Residue swaps in a minibinder against an anti-sigma factor antagonist

A leucine in a loop, flanked by an aspartate and a valine, marks one end of the site considered here on the anti-sigma factor antagonist of a Solirubrobacterales bacterium. The binder is a 65-residue miniprotein that meets this surface with two helices. All structures and binding outcomes here are computed, and none is measured.

Target sequence: MQSNFAVETHITGGVVRLALSGELDLVSTPALERAMDELTPEVELIIIDLRAVEFMDSTGLHGVLRAQQRAHDSSQRFALIRGGDQVQRLFELTGVAEGLTIVDSPGELVEAHGTSWRQAETET

Starting binder sequence: SSDDDGGEAAEAARERVRQRFRRLMREQHEKDLALLERDGPGAFPAILRIFQDAQRELDAQLAAI

Structure prediction before any mutation:
Amino acid sequence: MQSNFAVETHITGGVVRLALSGELDLVSTPALERAMDELTPEVELIIIDLRAVEFMDSTGLHGVLRAQQRAHDSSQRFALIRGGDQVQRLFELTGVAEGLTIVDSPGELVEAHGTSWRQAETET
Amino acid sequence: SSDDDGGEAAEAARERVRQRFRRLMREQHEKDLALLERDGPGAFPAILRIFQDAQRELDAQLAAI
């Protein structure tokens, strides 16, 4: 079965949403990294939207963590929109969710961008 | 073929390699989830090494085509 992984880039002001779909795995993670490489320093908030991701393995998760680190190294904020159960279980079992800002919908991030970020709440 | 058939054949060969690796890593992923459930998040670095080794092998096989 062929993977139909795709990254769709949506830009509104200083906010970029990378909408992922399909399987984020060994084969497809480089496409996420290329999408990150294409972002400019003017981006203030990077959102990885996992709602249409059907599968993620440890390579995909590591790619998301590298994207978070790259954003932080560039003083850009980083958040995820929550994926389905398969994706979120991997985050939970690995313990990495504690260091990520994960929200249920893009509307929450738009409102949070206009106010203070709530990443510190998830770390406590 | 001078009409890019060689490029299409090579890309088809690369896609077959990618699909083989995808299948193998799907099976490994299920084992990795079981390990994480049993041993907790401390198992994650070793799991990543397995996938990183697979990435290097995939890259090497793709380069040989």
């Amino acid at each position: 079965m062929q993977s139909n992984f795709a990254v769709e880039t949506h830009i509104t002001g200083g906010v970029v949403r990378l909408a992922l779909s399909g399987e984020l795995d060994l084969v497809s993670t480089p496409a996420l990294e290329r999408a990150m490489d294409e972002l400019t320093p003017e981006v203030e908030l990077i959102i990885i939207d996992l709602r249409a991701v059907e599968f993620m393995d440890s390579t995909g998760l590591h790619g998301v963590l590298r994207a978070q680190q790259r954003a932080h190294d560039s003083s850009q904020r980083f958040a995820l929109i929550r994926g389905g159960d398969q994706v979120q279980r991997l985050f939970e079992l690995t313990g990495v969710a504690e260091g990520l800002t994960i929200v249920d919908s893009p509307g929450e991030l738009v409102e949070a961008h206009g106010t203070s970020w709530r990443q510190a709440e998830t770390e406590t | 073929s001078s009409d890019d058939d060689g490029g299409e054949a090579a890309e088809a060969a690369r896609e077959r390699v990618r699909q083989r690796f995808r299948r193998l890593m799907r099976e490994q992923h299920e084992k990795d989830l079981a390990l994480l459930e049993r041993d907790g998040p401390g198992a994650f670095p070793a799991i990543l090494r397995i996938f990183q080794d697979a990435q290097r092998e995939l890259d090497a096989q793709l380069a040989a085509i």

Each candidate is built on the parent, the best design up to that point, and compared with it. Target residues are labelled as such, and all others belong to the binder.

Candidate 1 is His29Ile/Phe44Trp. His29, in the first helix, lies against target Phe55 and Asp57, and Phe44, in the second, against target Ser58, Leu61 and Thr94. The variant is a worse predicted binder than the parent. Trp44 keeps the same partners, whereas Ile29 loses target Phe55, which suggests that the cost lies at position 29.

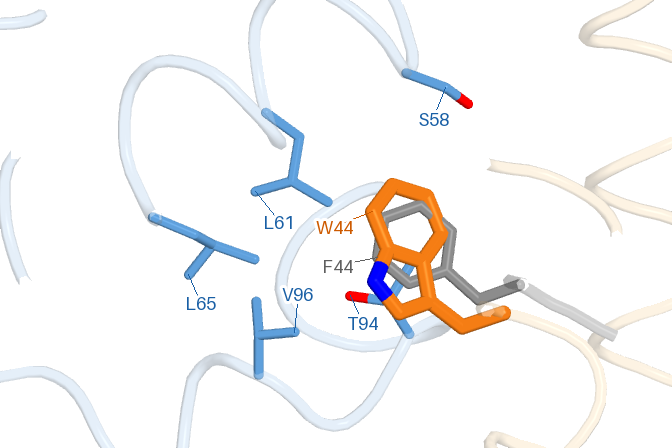
Phe44Trp beside target Ser58, Leu61 and Thr94, with the old side chain gray, the new one orange and target residues blue. Only one of the repeated predictions is pictured each time, with dashes for its possible hydrogen bonds; the text follows the consensus of the predictions, so the two can differ.

Candidate 2, Phe21Leu/Leu58Val, changes one residue in each helix, both resting on target Leu26. It behaves in the model as a severely compromised binder. Leu21 only grazes target Val27, Val58 has no lasting contact, and Phe51 loses target Asp57. The smaller side chains probably leave target Leu26 poorly covered.

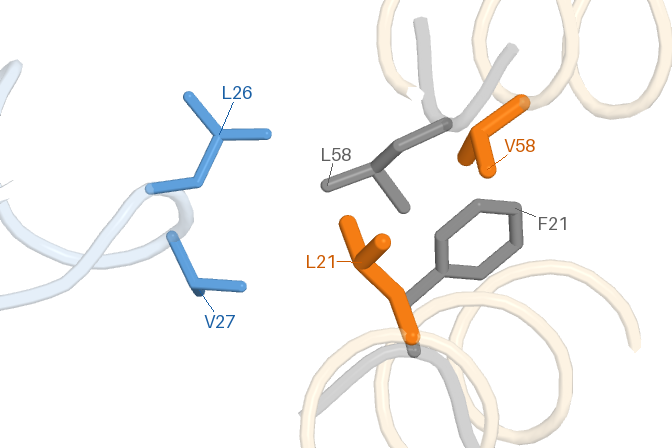
Phe21Leu and Leu58Val with target Leu26 and Val27.

Candidate 3 is Pro41Leu/Phe44Met. Near the start of the second helix, both original residues touch target Thr94, and Phe44 also reaches target Ser58 and Leu61. The resulting binder is predicted to be looser than the parent. Met44 retains only target Thr94, which Leu41 scarcely reaches, so thinner packing is a plausible cause.

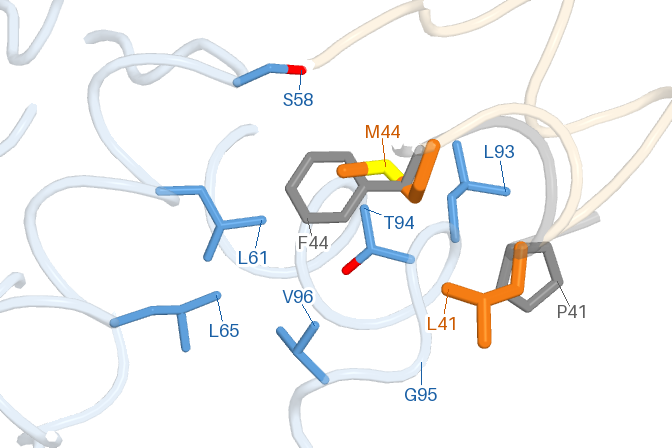
Pro41Leu and Phe44Met with target Ser58, Leu61 and Thr94.

Candidate 4 is Gln19Glu/Glu37Arg, both in the first helix. Gln19 brushes the target's N terminus, while Glu37 forms a salt bridge with target Arg89 and leans on target Leu93. With these swaps, binding is expected to suffer greatly. Glu19 makes no stable contact, and Arg37 keeps target Leu93 but brings a positive charge beside target Arg89. Repulsion likely contributes.

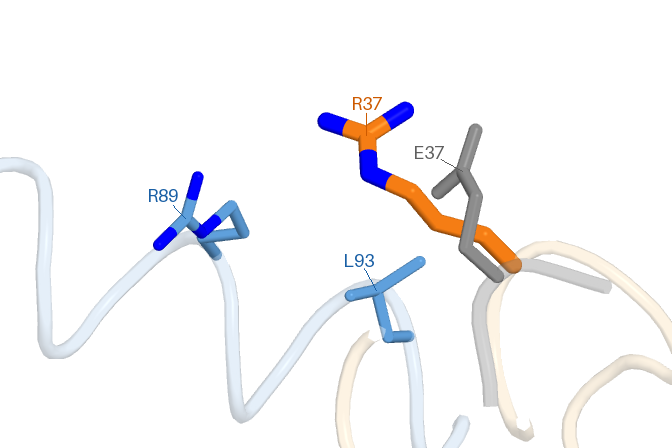
Glu37Arg with target Arg89 and Leu93.

Candidate 5 is Glu15Asp/Phe44Trp. Glu15, in the first helix, skims target Gln2, and Phe44 sits against target Ser58, Leu61 and Thr94. The variant is a better predicted binder and becomes the parent, carrying both swaps forward. Asp15 has no regular partner, while Trp44 adds target His62. Elsewhere, Asp32 gains a hydrogen bond to target Ser58 and Phe51 loses target Asp57. The larger ring may fill this patch better, a benefit that His29Ile could have masked in candidate 1.

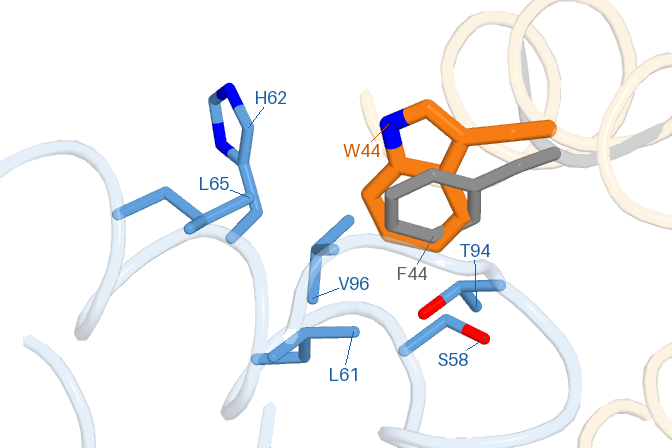
Phe44Trp with target Ser58, Leu61, His62 and Thr94.

Candidate 6, Arg22Asn/Glu37Lys, alters first-helix residues that form salt bridges with target Asp25 and Arg89, respectively. It is modelled as a weakened binder. Asn22 hydrogen-bonds to target Asp25 and stays against target Val27, Lys37 faces the like charge of target Arg89, and Trp44 loses target His62. Poorer charge pairing at either position could account for the decline.

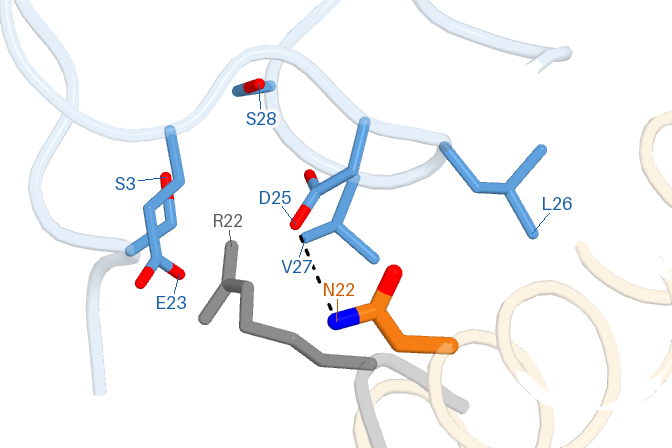
Arg22Asn with target Glu23, Asp25 and Val27.

Candidate 7 is Ala54Tyr/Gln55Arg, in the second helix, where Gln55 rests on target Leu26 and Ala54 just reaches it. The result is predicted to bind more tightly, and both swaps pass into the new parent. Arg55 still lies against that leucine and Tyr54 touches it only lightly, so the contacts do not explain the gain.

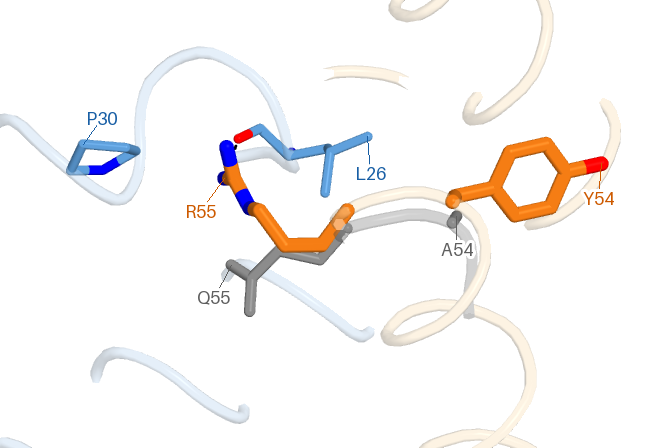
Ala54Tyr and Gln55Arg with target Leu26 and Pro30.

Candidate 8 is Arg26Met/Tyr54Ser. Arg26, in the first helix, pairs with target Glu23 and lies against target Phe55, while Tyr54 grazes target Leu26. These swaps are predicted to impair binding severely. Met26 keeps the phenylalanine contact without the salt bridge, and Ser54 remains marginal. Arg22 picks up target Glu23 and Arg55 reaches target Pro30, apparently without compensating. The lost charge is a likely cause, though removing the tyrosine may also matter.

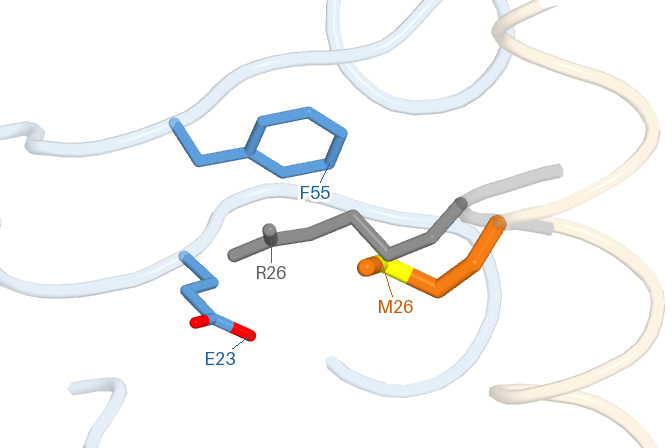
Arg26Met with target Glu23 and Phe55.

Candidate 9 is Arg18Val/Arg22Ser. Both first-helix arginines touch target Val27, and Arg22 also pairs with target Asp25. The variant is computed to bind less well than the parent. Val18 preserves its contact, but Ser22 merely brushes target Gln2 and Val27, which points to the loss of the salt bridge and packing at position 22.

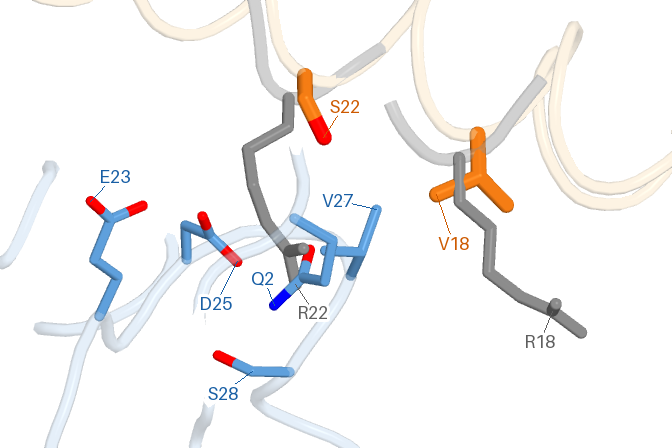
Arg18Val and Arg22Ser with target Gln2, Asp25 and Val27.

Candidate 10 is Glu37Asp/Phe51Leu. Glu37 engages target Arg89 and Leu93, and Phe51, midway along the second helix, covers target Ser58, Thr59 and His62. In the model it behaves much like the parent, which is retained. Asp37 hardly reaches its partners, Leu51 loses target His62, and Trp44 gains target Leu65. Neither this salt bridge nor the ring at position 51 appears essential.

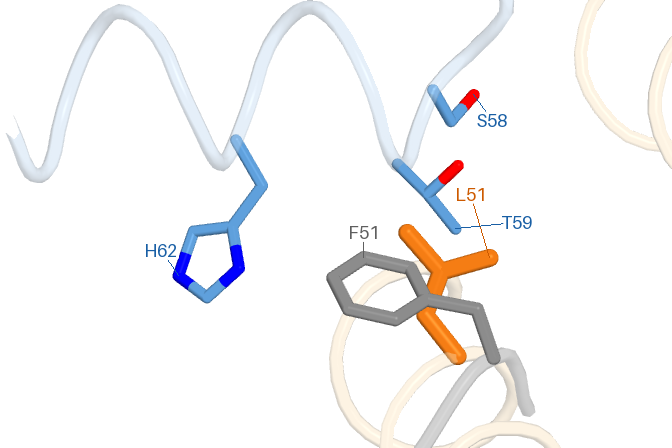
Phe51Leu with target Ser58, Thr59 and His62.

Candidate 11 is Trp44Phe/Phe51Met. Both original rings touch target Ser58 and His62, with Trp44 also on target Leu61 and Thr94, and Phe51 on target Thr59. The resulting binder is predicted to be about as tight as the parent, which stays. Phe44 contacts target Leu61, Leu65, Thr94 and Val96, and Met51 keeps target Thr59 and His62. New hydrophobic contacts may offset those lost.

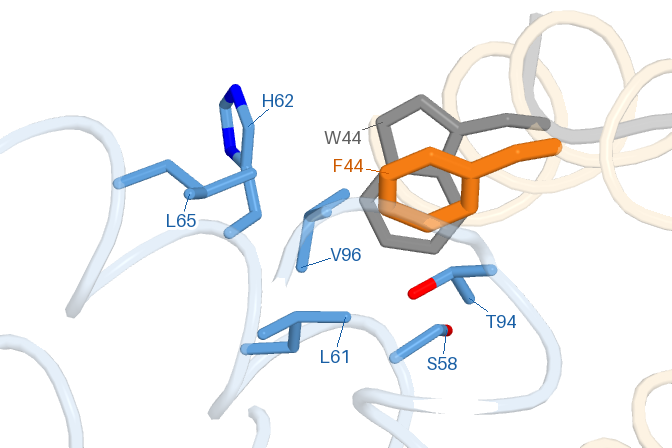
Trp44Phe with target Leu61, Leu65, Thr94 and Val96.

Candidate 12 is His29Leu/Phe51Lys. In this parent, His29 hydrogen-bonds to target Gln86 besides touching target Phe55 and Asp57, and Phe51 spans target Ser58, Thr59 and His62. With these swaps, binding is expected to fall sharply. Leu29 keeps the packing but cannot make the hydrogen bond, and Lys51 loses target His62. The missing bond and the cost of partly burying a charge could both contribute.

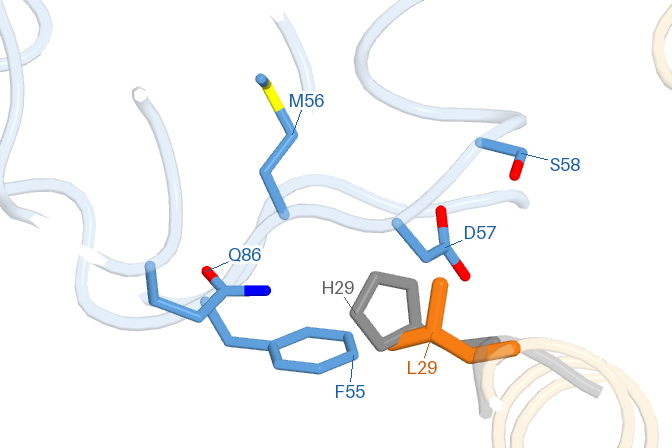
His29Leu with target Phe55, Asp57 and Gln86.

Candidate 13 is Leu36Met/Gly40Leu. Leu36, late in the first helix, rests on target Leu93 and Thr94, and Gly40, in the connecting loop, skims target Leu93. The variant is a far worse predicted binder. Met36 keeps both partners and Leu40 settles on target Leu93, but Glu37 loses that leucine and Pro41 loses target Thr94. A bulky replacement for glycine may distort the turn or displace its neighbours.

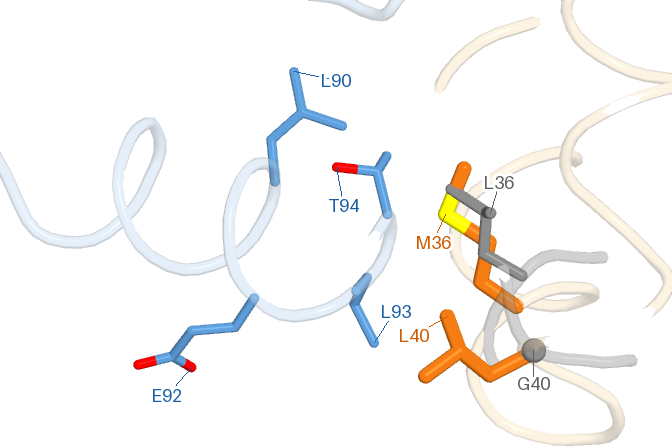
Leu36Met and Gly40Leu with target Leu93 and Thr94.

Candidate 14 is Arg22Tyr/Leu58Arg. Arg22 engages target Asp25 and Val27, and Leu58 covers target Leu26. It is modelled as a greatly weakened binder. Tyr22 shifts to target Gln2 and Glu23, hydrogen-bonding to the latter, while Arg58 only skims target Leu26 and Val27. Arg18 and Phe21 also lose their hold on this loop, suggesting that a new hydrogen bond cannot replace the salt bridge and hydrophobic cover.

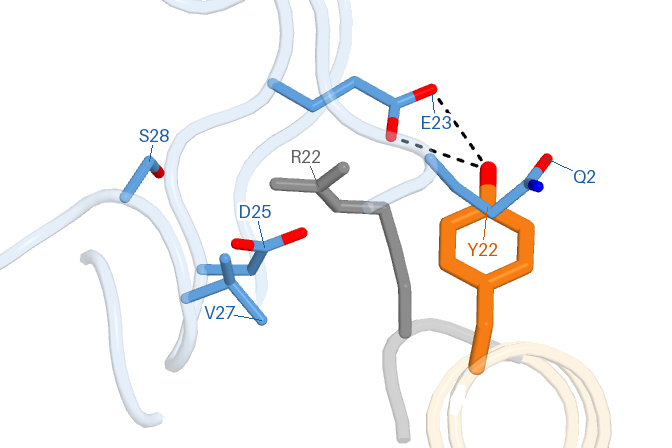
Arg22Tyr with target Gln2, Glu23, Asp25 and Val27.

Candidate 15, Trp44Phe/Tyr54Ala, restores two starting residues. Trp44 contacts target Ser58, Leu61, His62 and Thr94, and Tyr54 lightly meets target Leu26. The result is a looser predicted binder than the parent. Phe44 gives up target Ser58 and His62 and gains target Val96, while Ala54 stays peripheral. Since Phe44 is tolerated in candidate 11, Tyr54 may matter more than its contacts suggest, although neither swap is tested alone.

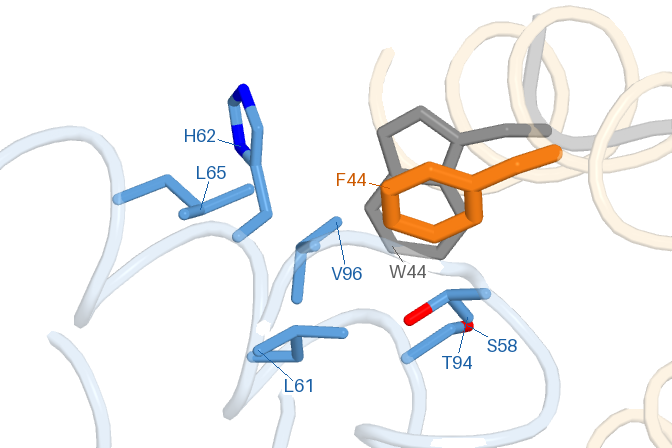
Trp44Phe with target Ser58, Leu61, His62, Thr94 and Val96.

Candidate 16 is Ile47Gln/Phe51Gln, in the second helix. Ile47 just reaches target Ser58, and Phe51 lies over target Ser58, Thr59 and His62. These swaps are expected to compromise binding heavily. Gln47 has no persistent contact and Gln51 loses target His62. Polar amides probably suit this region poorly, as they gain no hydrogen bond to the target to repay the loss of water.

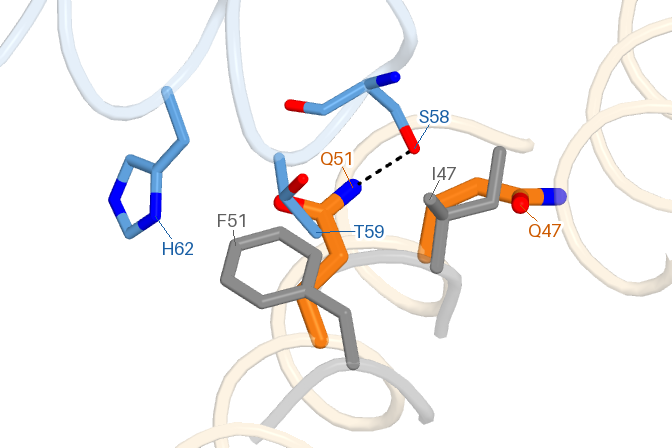
Ile47Gln and Phe51Gln with target Ser58, Thr59 and His62.

Candidate 17 is Arg26Ala/Leu58Glu. Arg26 holds target Glu23 and Phe55, and Leu58 sits on target Leu26. The variant is predicted to bind far worse than the parent. The model cannot place it reliably, so its contacts are unknown. Removing a salt bridge while setting a charge beside a hydrophobic residue plausibly weakens two attachment points at once.

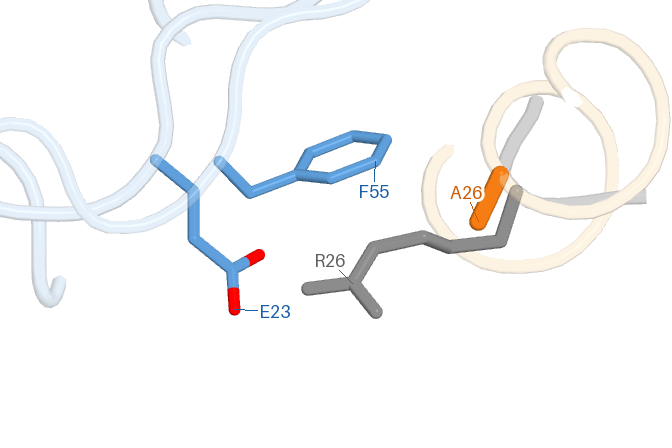
Arg26Ala with target Glu23 and Phe55, the variant superimposed on the parent's pose.

Candidate 18 is Glu30Arg/Phe51Ala. Glu30, in the first helix, has no consistent target contact, and Phe51 touches target Ser58, Thr59 and His62. It behaves in the model as an improved binder and becomes the parent with both swaps. Arg30 also lacks a partner, and Ala51 keeps only target Ser58 and Thr59, so the contacts offer no clear explanation. A small side chain might let the helix sit more comfortably, or the charge reversal might act at a distance.

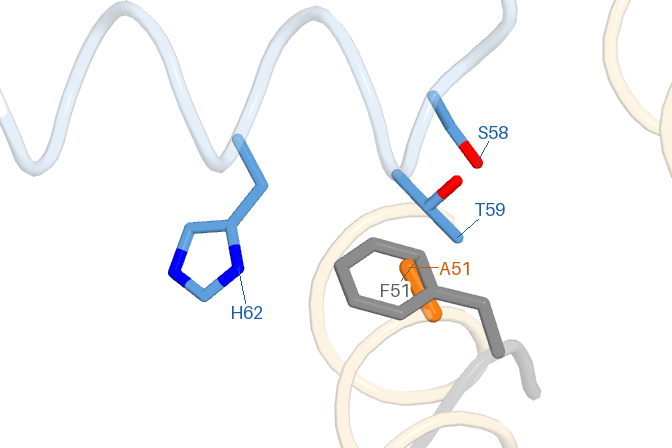
Phe51Ala with target Ser58, Thr59 and His62.

Candidate 19 is Ile47Thr/Leu48Ala. Ile47 grazes target Ser58, and its neighbour Leu48 leans on target His62. The resulting binder is predicted to be looser than the parent. Thr47 brushes both target residues, Ala48 keeps the histidine contact, and Trp44 also reaches it. No lost partner explains the decline, though reduced hydrophobic bulk may.

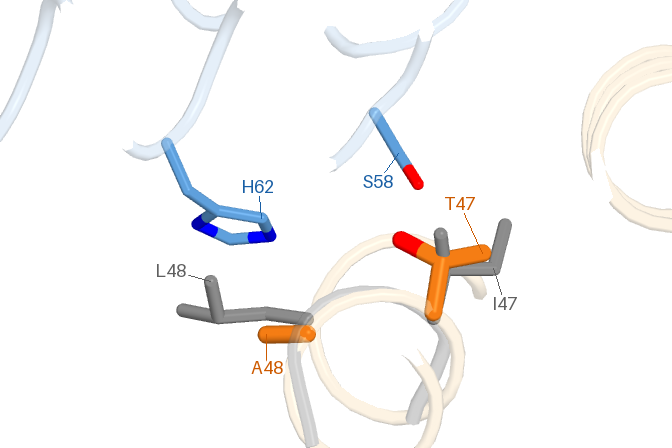
Ile47Thr and Leu48Ala with target Ser58 and His62.

The best design overall is candidate 18, which carries Glu15Asp/Glu30Arg/Phe44Trp/Phe51Ala/Ala54Tyr/Gln55Arg. Its predicted binding is far better than that of the starting design, and its interface is modelled with confidence.

Final binder sequence: SSDDDGGEAAEAARDRVRQRFRRLMREQHRKDLALLERDGPGAWPAILRIAQDYRRELDAQLAAI

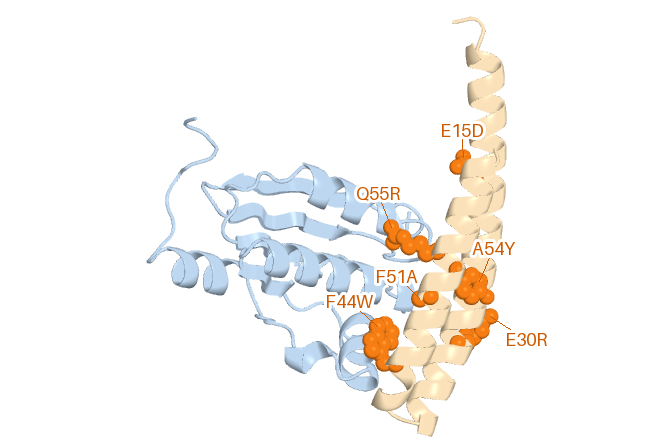
The final complex, with the target pale blue, the binder pale orange and side chains that differ from the start as orange spheres.

The predictions favor a binder with two hydrophobic patches and matched polar contacts, although paired swaps make each assignment an inference. Around target Leu26 they favor large nonpolar side chains, Phe21 and Leu58, joined in the final model by Met25, Tyr54 and Arg55. Against target Leu61, Leu65, Thr94 and Val96 they favor an aromatic residue at position 44, tryptophan in the best design, with Leu36 and Pro41 also covering target Thr94. The favored polar contacts are Arg22 with target Asp25, Arg26 with target Glu23, and Asp32 with target Ser58, together with His29 beside target Phe55 and Asp57 and an acidic residue at position 37 facing target Arg89.

Position 51 accepts nonpolar side chains from alanine to phenylalanine, while positions 47 and 48 appear to prefer hydrophobic bulk. The predictions argue against smaller or charged replacements for Leu58, a smaller residue at position 21, removal of Arg22, Arg26 or His29, a positive charge at position 37, lysine or glutamine at position 51, and a bulky residue in place of the loop's Gly40.